# Designing a minibinder against an FHA domain-containing protein

The target is an FHA domain-containing protein from Actinomycetes.

Target sequence, possibly a single domain of the protein: MTLTPVEGNEAPEDEISIALDELPEGVGLLVVKRGPNAGSKYTLDHPVTTAGRHPESDIFLDDITVSRRHAEFRRERTGYTVADVGSLNGTYLNRARIDDAPLANGDEVQVGKFRLVFVTGTAPGH

Starting minibinder sequence: SREQRRIARILRGPIAARYRVLEGAKSVLRARMRELQEHADPDDPDVIREKNLLIELFDFVQGEEDKLDDLEKLVDQLD

A model of the two together, with the target as the first chain:
Amino acid sequence: MTLTPVEGNEAPEDEISIALDELPEGVGLLVVKRGPNAGSKYTLDHPVTTAGRHPESDIFLDDITVSRRHAEFRRERTGYTVADVGSLNGTYLNRARIDDAPLANGDEVQVGKFRLVFVTGTAPGH
Amino acid sequence: SREQRRIARILRGPIAARYRVLEGAKSVLRARMRELQEHADPDDPDVIREKNLLIELFDFVQGEEDKLDDLEKLVDQLD
């Protein structure tokens, strides 16, 4: 299952809904809410997805407010968690600073100046 | 070879020690940034200036870690 990133200031709601319908059951998506990368989408289909300013980050967030190794999104049997991995500015979930926390559909994760929305697909018949 | 494996073992100690020093530096910087975030006026020009300096220092430390990562990859090739 492959998602095409949407470049721009803000992703249209229809494109996000379509992208969710294309995802395997239980696979999460991160959508950049605003800024130069607005509308960019990142499928969380690996056990660990890294976010940071390091060029080798899975989610490359190119701003000085983002630590090179900032946060990880971890896929577990029961859902997803987000973890701060030693960032300077901290990682926030719905405006609360976290070390690690479970993710729920619609949650907003702040990594530096970037705001990412976590969404999950709903498979038919579940 | 035996000599390559010996050199690799000798180098891993100093590399680990440097990681520990850099981790200590990051810990100090994170603690100060957190204090500013929790207790300082975010609109105070002196606070803004200090946060920017902490960002630059942390970036420097992480650059040094990147160099150690590269060195560790080379040492692993000896082993």

All structures and binding effects described here are predicted by computation, not measured.

## The binder's helices and the target's G86 to R97 region

Step 1. What does F58L, in the binder's second helix, do to the starting design?

Prediction: The variant is a far poorer predicted binder. F58 rests against the target's L88, and with leucine in its place the binder cannot be positioned reliably. Both side chains are hydrophobic, so the ring's size or flat shape probably matters. The starting design remains the current lead.

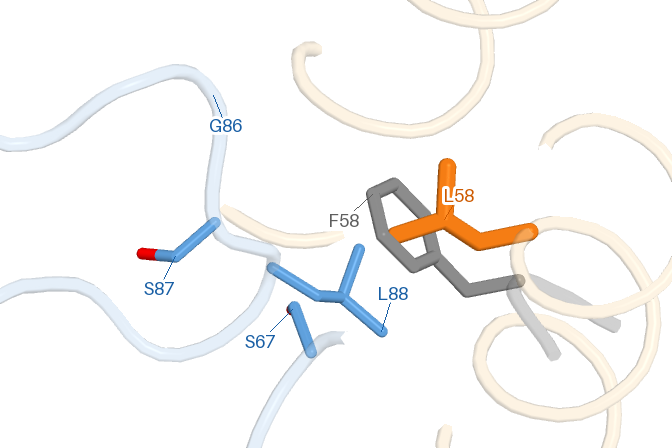
F58L is shown near the target's S67, G86, S87 and L88, with the old side chain gray, the new one orange and target residues blue. Throughout, dashed lines are the polar contacts of just the one model drawn; the text follows the consensus of the predictions, so the two can differ.

Step 2. How does the design respond to R30P with R34D, both in the first helix?

Prediction: The modelled interface deteriorates sharply, and the pair is dropped. R30 hydrogen-bonds to the backbone of the target's G86 and lies against G86 and S87, while R34 sits against the target's like-charged R97. The variant has no dependable binding arrangement. Aspartate might relieve the repulsion, and proline might disrupt the helix, but their effects cannot be separated.

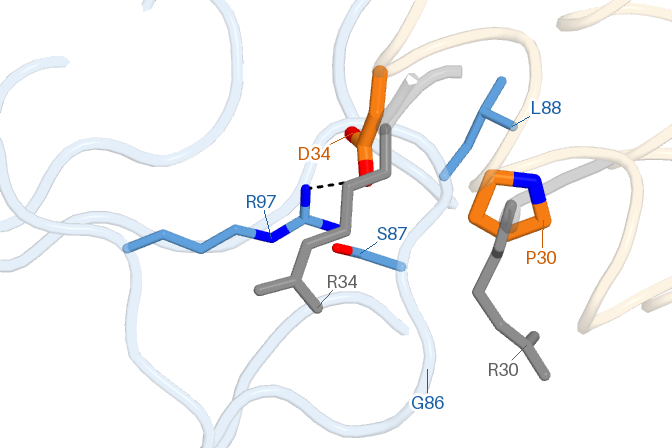
R30P and R34D are shown with the target's G86, S87, L88 and R97.

Step 3. What follows from Q37W, further along the first helix?

Prediction: This is expected to be a much weaker binder, and it is set aside. Q37 hydrogen-bonds to the target's N89, including its backbone, and to R97. Glutamine's amide can both donate and accept hydrogen bonds, which tryptophan's bulky ring cannot. That may be why the variant finds no convincing placement.

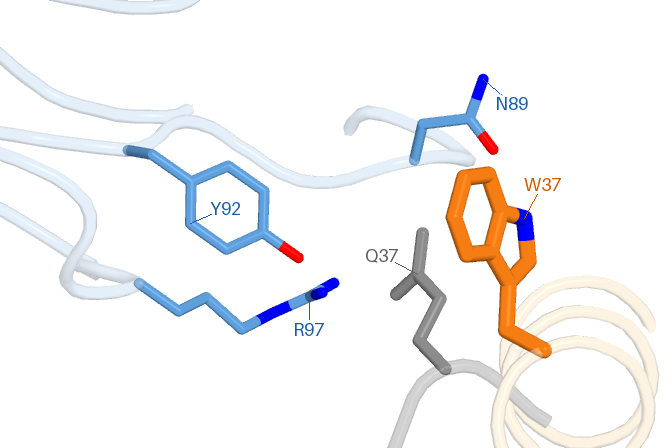
Q37W is shown with the target's N89, Y92 and R97.

Step 4. How does Q37Y fare at the same position?

Prediction: It too is a far poorer predicted binder than the current lead, which stays unchanged. Its placement is again uncertain. Tyrosine's hydroxyl can donate and accept, but sits at the end of a rigid ring. The two results suggest that the target's N89 and R97 favor a slimmer, flexible partner.

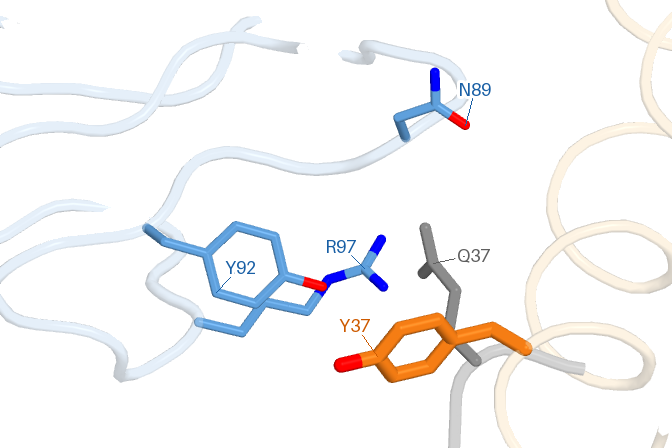
Q37Y is shown with the target's N89, Y92 and R97.

Step 5. What comes of combining L54V and E65L in the second helix?

Prediction: The modelled interface deteriorates, so neither is kept. Valine rests against the target's L88, which L54 only grazed, while L65 gives up glutamate's faint contact with the target's R69. The binder's D69 also loses its salt bridge to R69. The binder's R30 trades its G86 hydrogen bond for one to the target's S87 backbone and a salt bridge with D84, and nears the like-charged R97. This suggests a shifted fit, attributable to neither replacement alone.

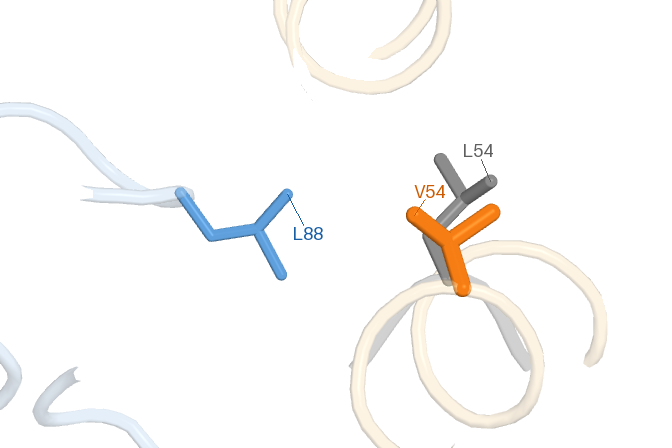
L54V is shown with the target's L88.

Step 6. What is the effect of M33L in the first helix?

Prediction: The result is expected to be a much weaker binder, and methionine stays. M33 lies against the target's L88, whereas the leucine variant cannot be docked with any certainty. An unbranched, flexible chain may fit around L88 in a way that branched leucine cannot.

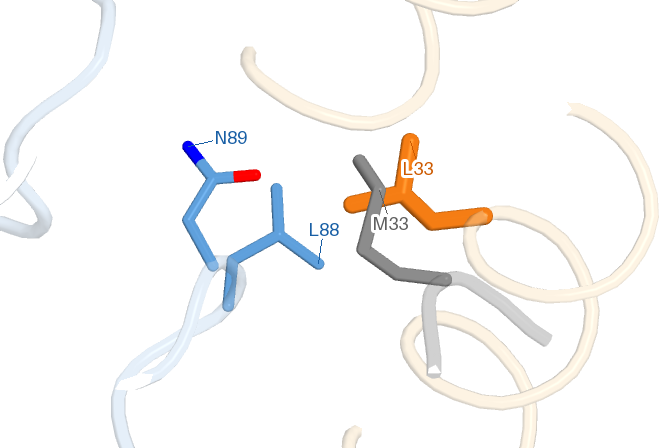
M33L is shown with the target's L88 and N89.

## The second helix and the target's R53 to R69 region

Step 7. What happens with I55M in the second helix?

Prediction: The modelled interface improves greatly. Isoleucine touches the target's I64 and L88; methionine keeps those contacts and reaches T65 as well. The binder's F58 now also meets the target's S67 and S87, and its D59 settles against R53. The longer, more flexible side chain seems to seat the helix more snugly. This variant becomes the current lead.

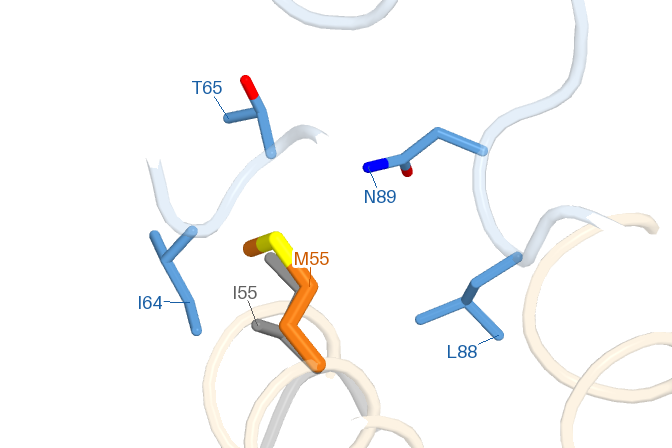
I55M is shown with the target's I64, T65, L88 and N89.

Step 8. How do L57M and Q62E, both in the second helix, affect the current lead?

Prediction: The variant is a better predicted binder, and both replacements are carried forward. Position 57 has no lasting contact with the target before or after. Q62 lies against the target's R68 and hydrogen-bonds to its backbone. Glutamate does the same, adding contact with S67 and a hydrogen bond to the R69 backbone, although the binder's F58 loses touch with S87. A carboxylate plausibly suits these backbone NH groups and nearby arginines, but L57M may also contribute.

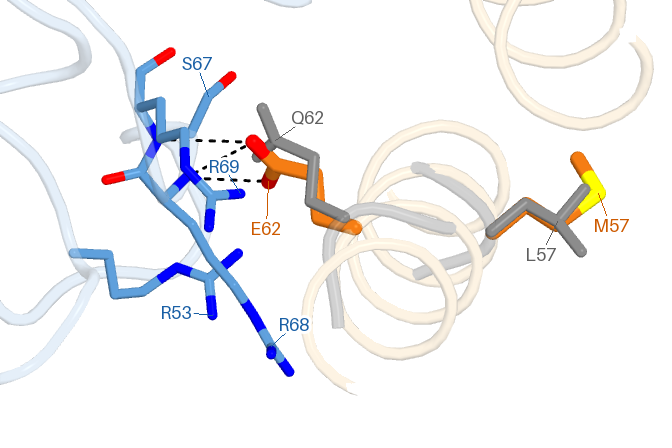
Q62E and L57M are shown with the target's R53, S67, R68 and R69.

Step 9. What does E64Q do in the same helix?

Prediction: The modelled interface is essentially unchanged, and the current lead stands. Neither side chain at the binder's position 64 engages the target consistently, which probably explains why removing the charge matters so little.

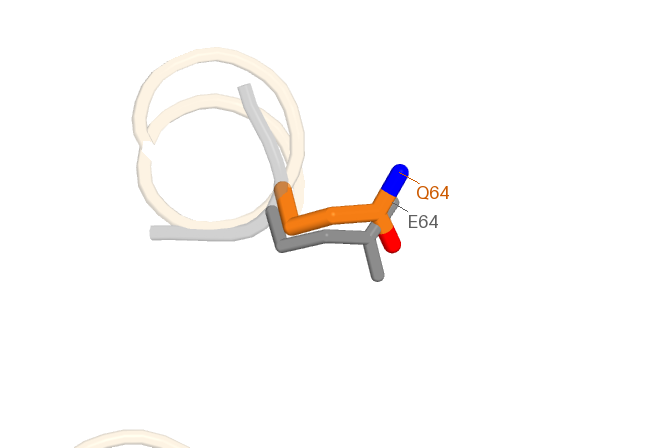
E64Q is shown, with no target residue close enough to be drawn.

Step 10. How does the binder's second helix respond to L54F?

Prediction: The variant is a comparable predicted binder and is not adopted. Phenylalanine, like leucine, only brushes the target's L88, so the extra bulk apparently finds little to rest on. The binder's D59 gains contact with the target's I64, without evident benefit.

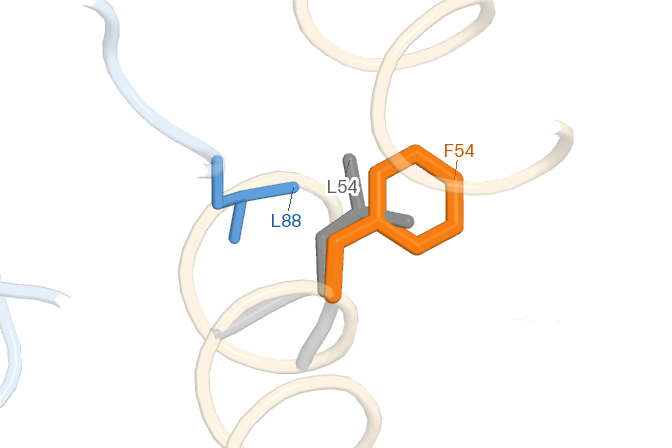
L54F is shown with the target's L88.

Step 11. What follows from D59Y, near the middle of that helix?

Prediction: The modelled interface deteriorates severely, and aspartate is retained. In the current lead, D59 forms salt bridges with the target's R53 and R68. Tyrosine leans on R53 but has no charge to pair with it. The binder's F58 also loses the target's S67, and E62 its hydrogen bond to the R69 backbone. Lost charge and added bulk may both unsettle this stretch.

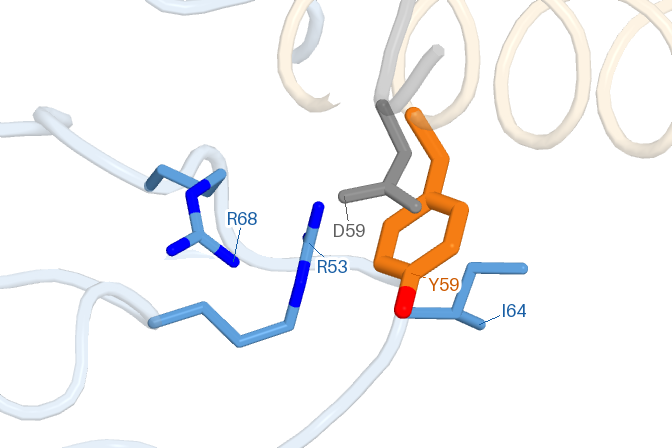
D59Y is shown with the target's R53, I64 and R68.

## The center and edges of the two-helix face

Step 12. What comes of R34Y in the first helix together with E62F in the second?

Prediction: The variant is expected to be a much weaker binder and is discarded. It has no trustworthy placement on the target. Tyrosine removes the positive charge beside the target's R97, while phenylalanine cannot make glutamate's hydrogen bonds to the R68 and R69 backbone. The latter is a plausible cost, though either replacement could be responsible.

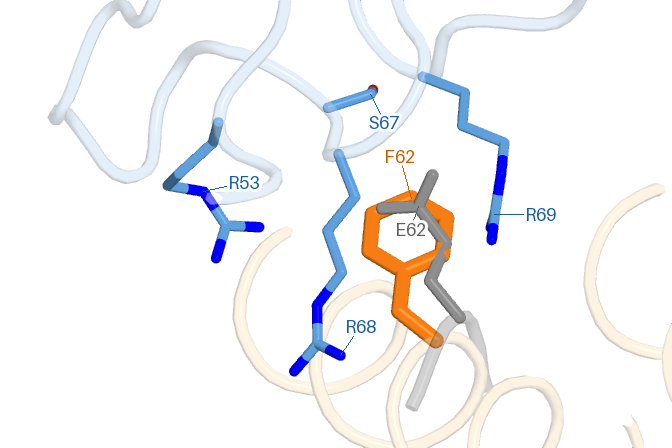
E62F is shown with the target's R53, S67, R68 and R69, with the variant laid onto the earlier design's pose.

Step 13. What is the effect of L29E in the first helix?

Prediction: This is expected to be about as strong a binder as the current lead, which is kept. Leucine and glutamate each just skim the target's L88. Position 29 seems peripheral enough to tolerate a charge.

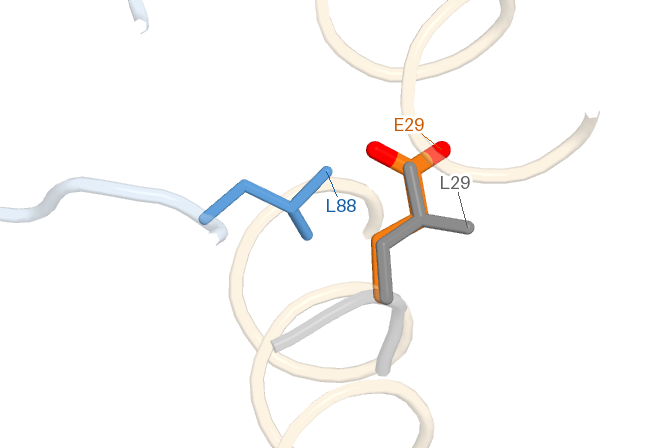
L29E is shown with the target's L88.

Step 14. How does E65G fare in the second helix?

Prediction: The modelled interface holds about steady, and the replacement is not taken up. The binder's E65 only grazes the target's R69, and glycine makes no lasting contact. Despite the opposite charges, that pairing appears to contribute little.

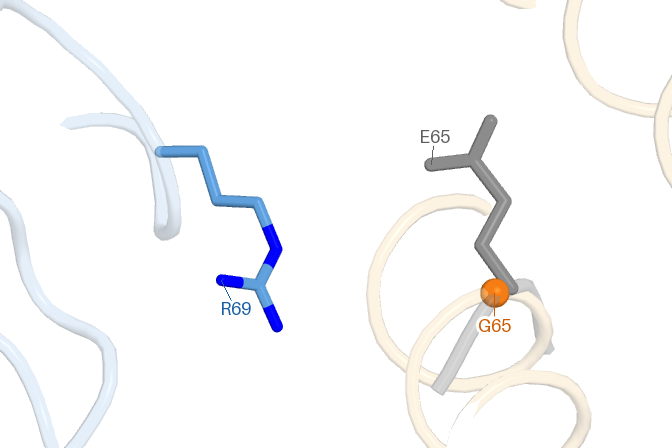
E65G is shown with the target's R69.

Step 15. What happens with R30M in the first helix and D66N in the second?

Prediction: The variant is a poorer predicted binder, so both are left behind. Methionine keeps R30's contacts with the target's G86 and L88, but loses S87 and the hydrogen bond to the G86 backbone. D66 forms salt bridges with the target's R68 and R69, whereas neutral asparagine only brushes those residues and H54. Each replacement removes polar interactions, and their shares of the loss are unknown.

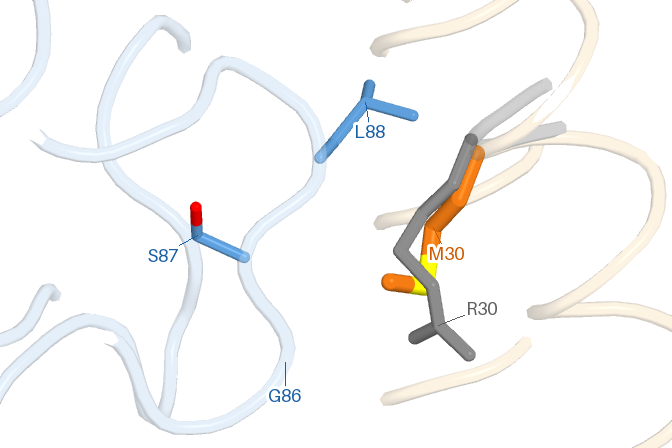
R30M is shown with the target's G86, S87 and L88.

Step 16. What does E62D do in the second helix?

Prediction: The modelled interface deteriorates, and glutamate stays. Aspartate still touches the target's R68 and hydrogen-bonds to its backbone, but misses S67 and the R69 backbone. The binder's F58 loses S67 too. Since the charge is unchanged, glutamate's extra carbon probably supplies useful reach.

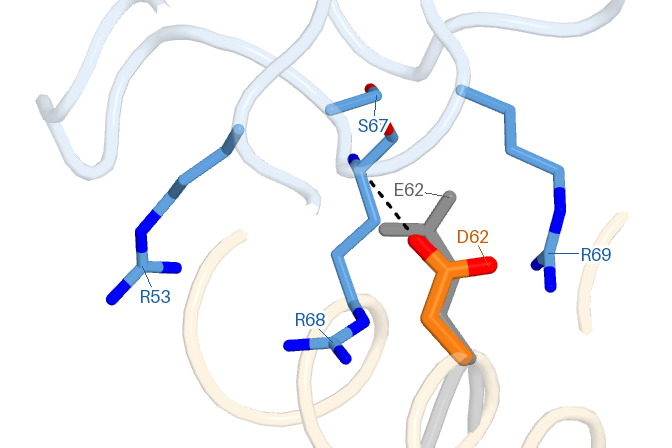
E62D is shown with the target's R53, S67, R68 and R69.

Step 17. How do F58H and E62G, a turn apart in that helix, affect the design?

Prediction: The variant is expected to be a much weaker binder and is not kept. Histidine retains contact with the target's L88, exchanges S67 for S87 and hydrogen-bonds to the G86 backbone. Glycine loses E62's backbone hydrogen bonds and scarcely meets R68 and R69. The binder's E65 gains a salt bridge with R69, but R30 and Q37 lose their bonds to the target's G86 and N89 backbone, and M55 loses T65. The disturbance spans both helices and cannot be assigned to one replacement.

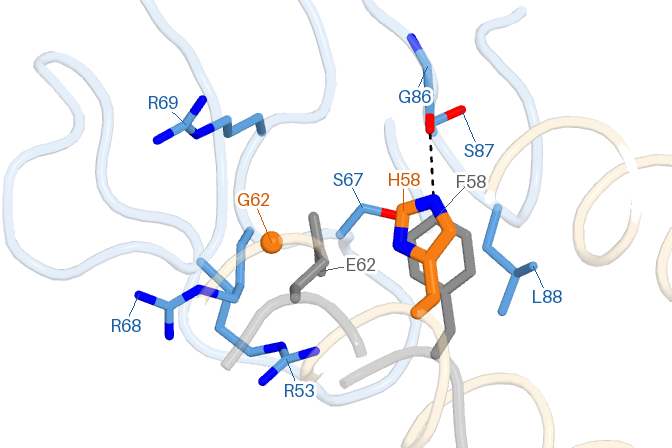
F58H and E62G are shown with the target's R53, S67, R68, R69, G86, S87 and L88.

## What this target wants from a binder

The best design carries I55M, L57M and Q62E. It is a far better predicted binder than the starting design, and its interface is modelled with confidence.

Final sequence: SREQRRIARILRGPIAARYRVLEGAKSVLRARMRELQEHADPDDPDVIREKNLLMEMFDFVEGEEDKLDDLEKLVDQLD

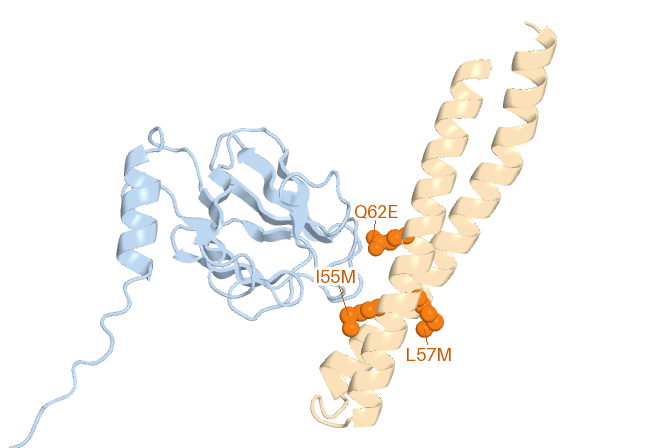
The whole final complex is shown with the target pale blue, the binder pale orange and the side chains that differ from the start as orange spheres.

Around the target's L88, the predictions favor hydrophobic side chains of particular shapes: the binder's M33, F58 and M55, the last of which also reaches the target's I64 and T65. Leucine is a poor substitute at 33 or 58.

Facing the target's R53, R68 and R69, they favor acidic residues. The binder's D59, D66 and D69 form the salt bridges, though only D59 is tested alone. At 62, glutamate is preferred to aspartate, apparently because it spans the R68 and R69 backbone.

On the first helix, they favor keeping Q37 for hydrogen bonds to the target's N89 and R97. R30, which bonds to the target's G86 backbone, also appears worth keeping, although it is never replaced alone. Whether the binder's R34 could be improved remains open.

The binder's positions 29, 54, 64 and 65 tolerate the single replacements tried, without gain. The predictions argue against large aromatic rings at 37 or 59, and against trading away the polar contacts that appear to hold both helices on the target's loops.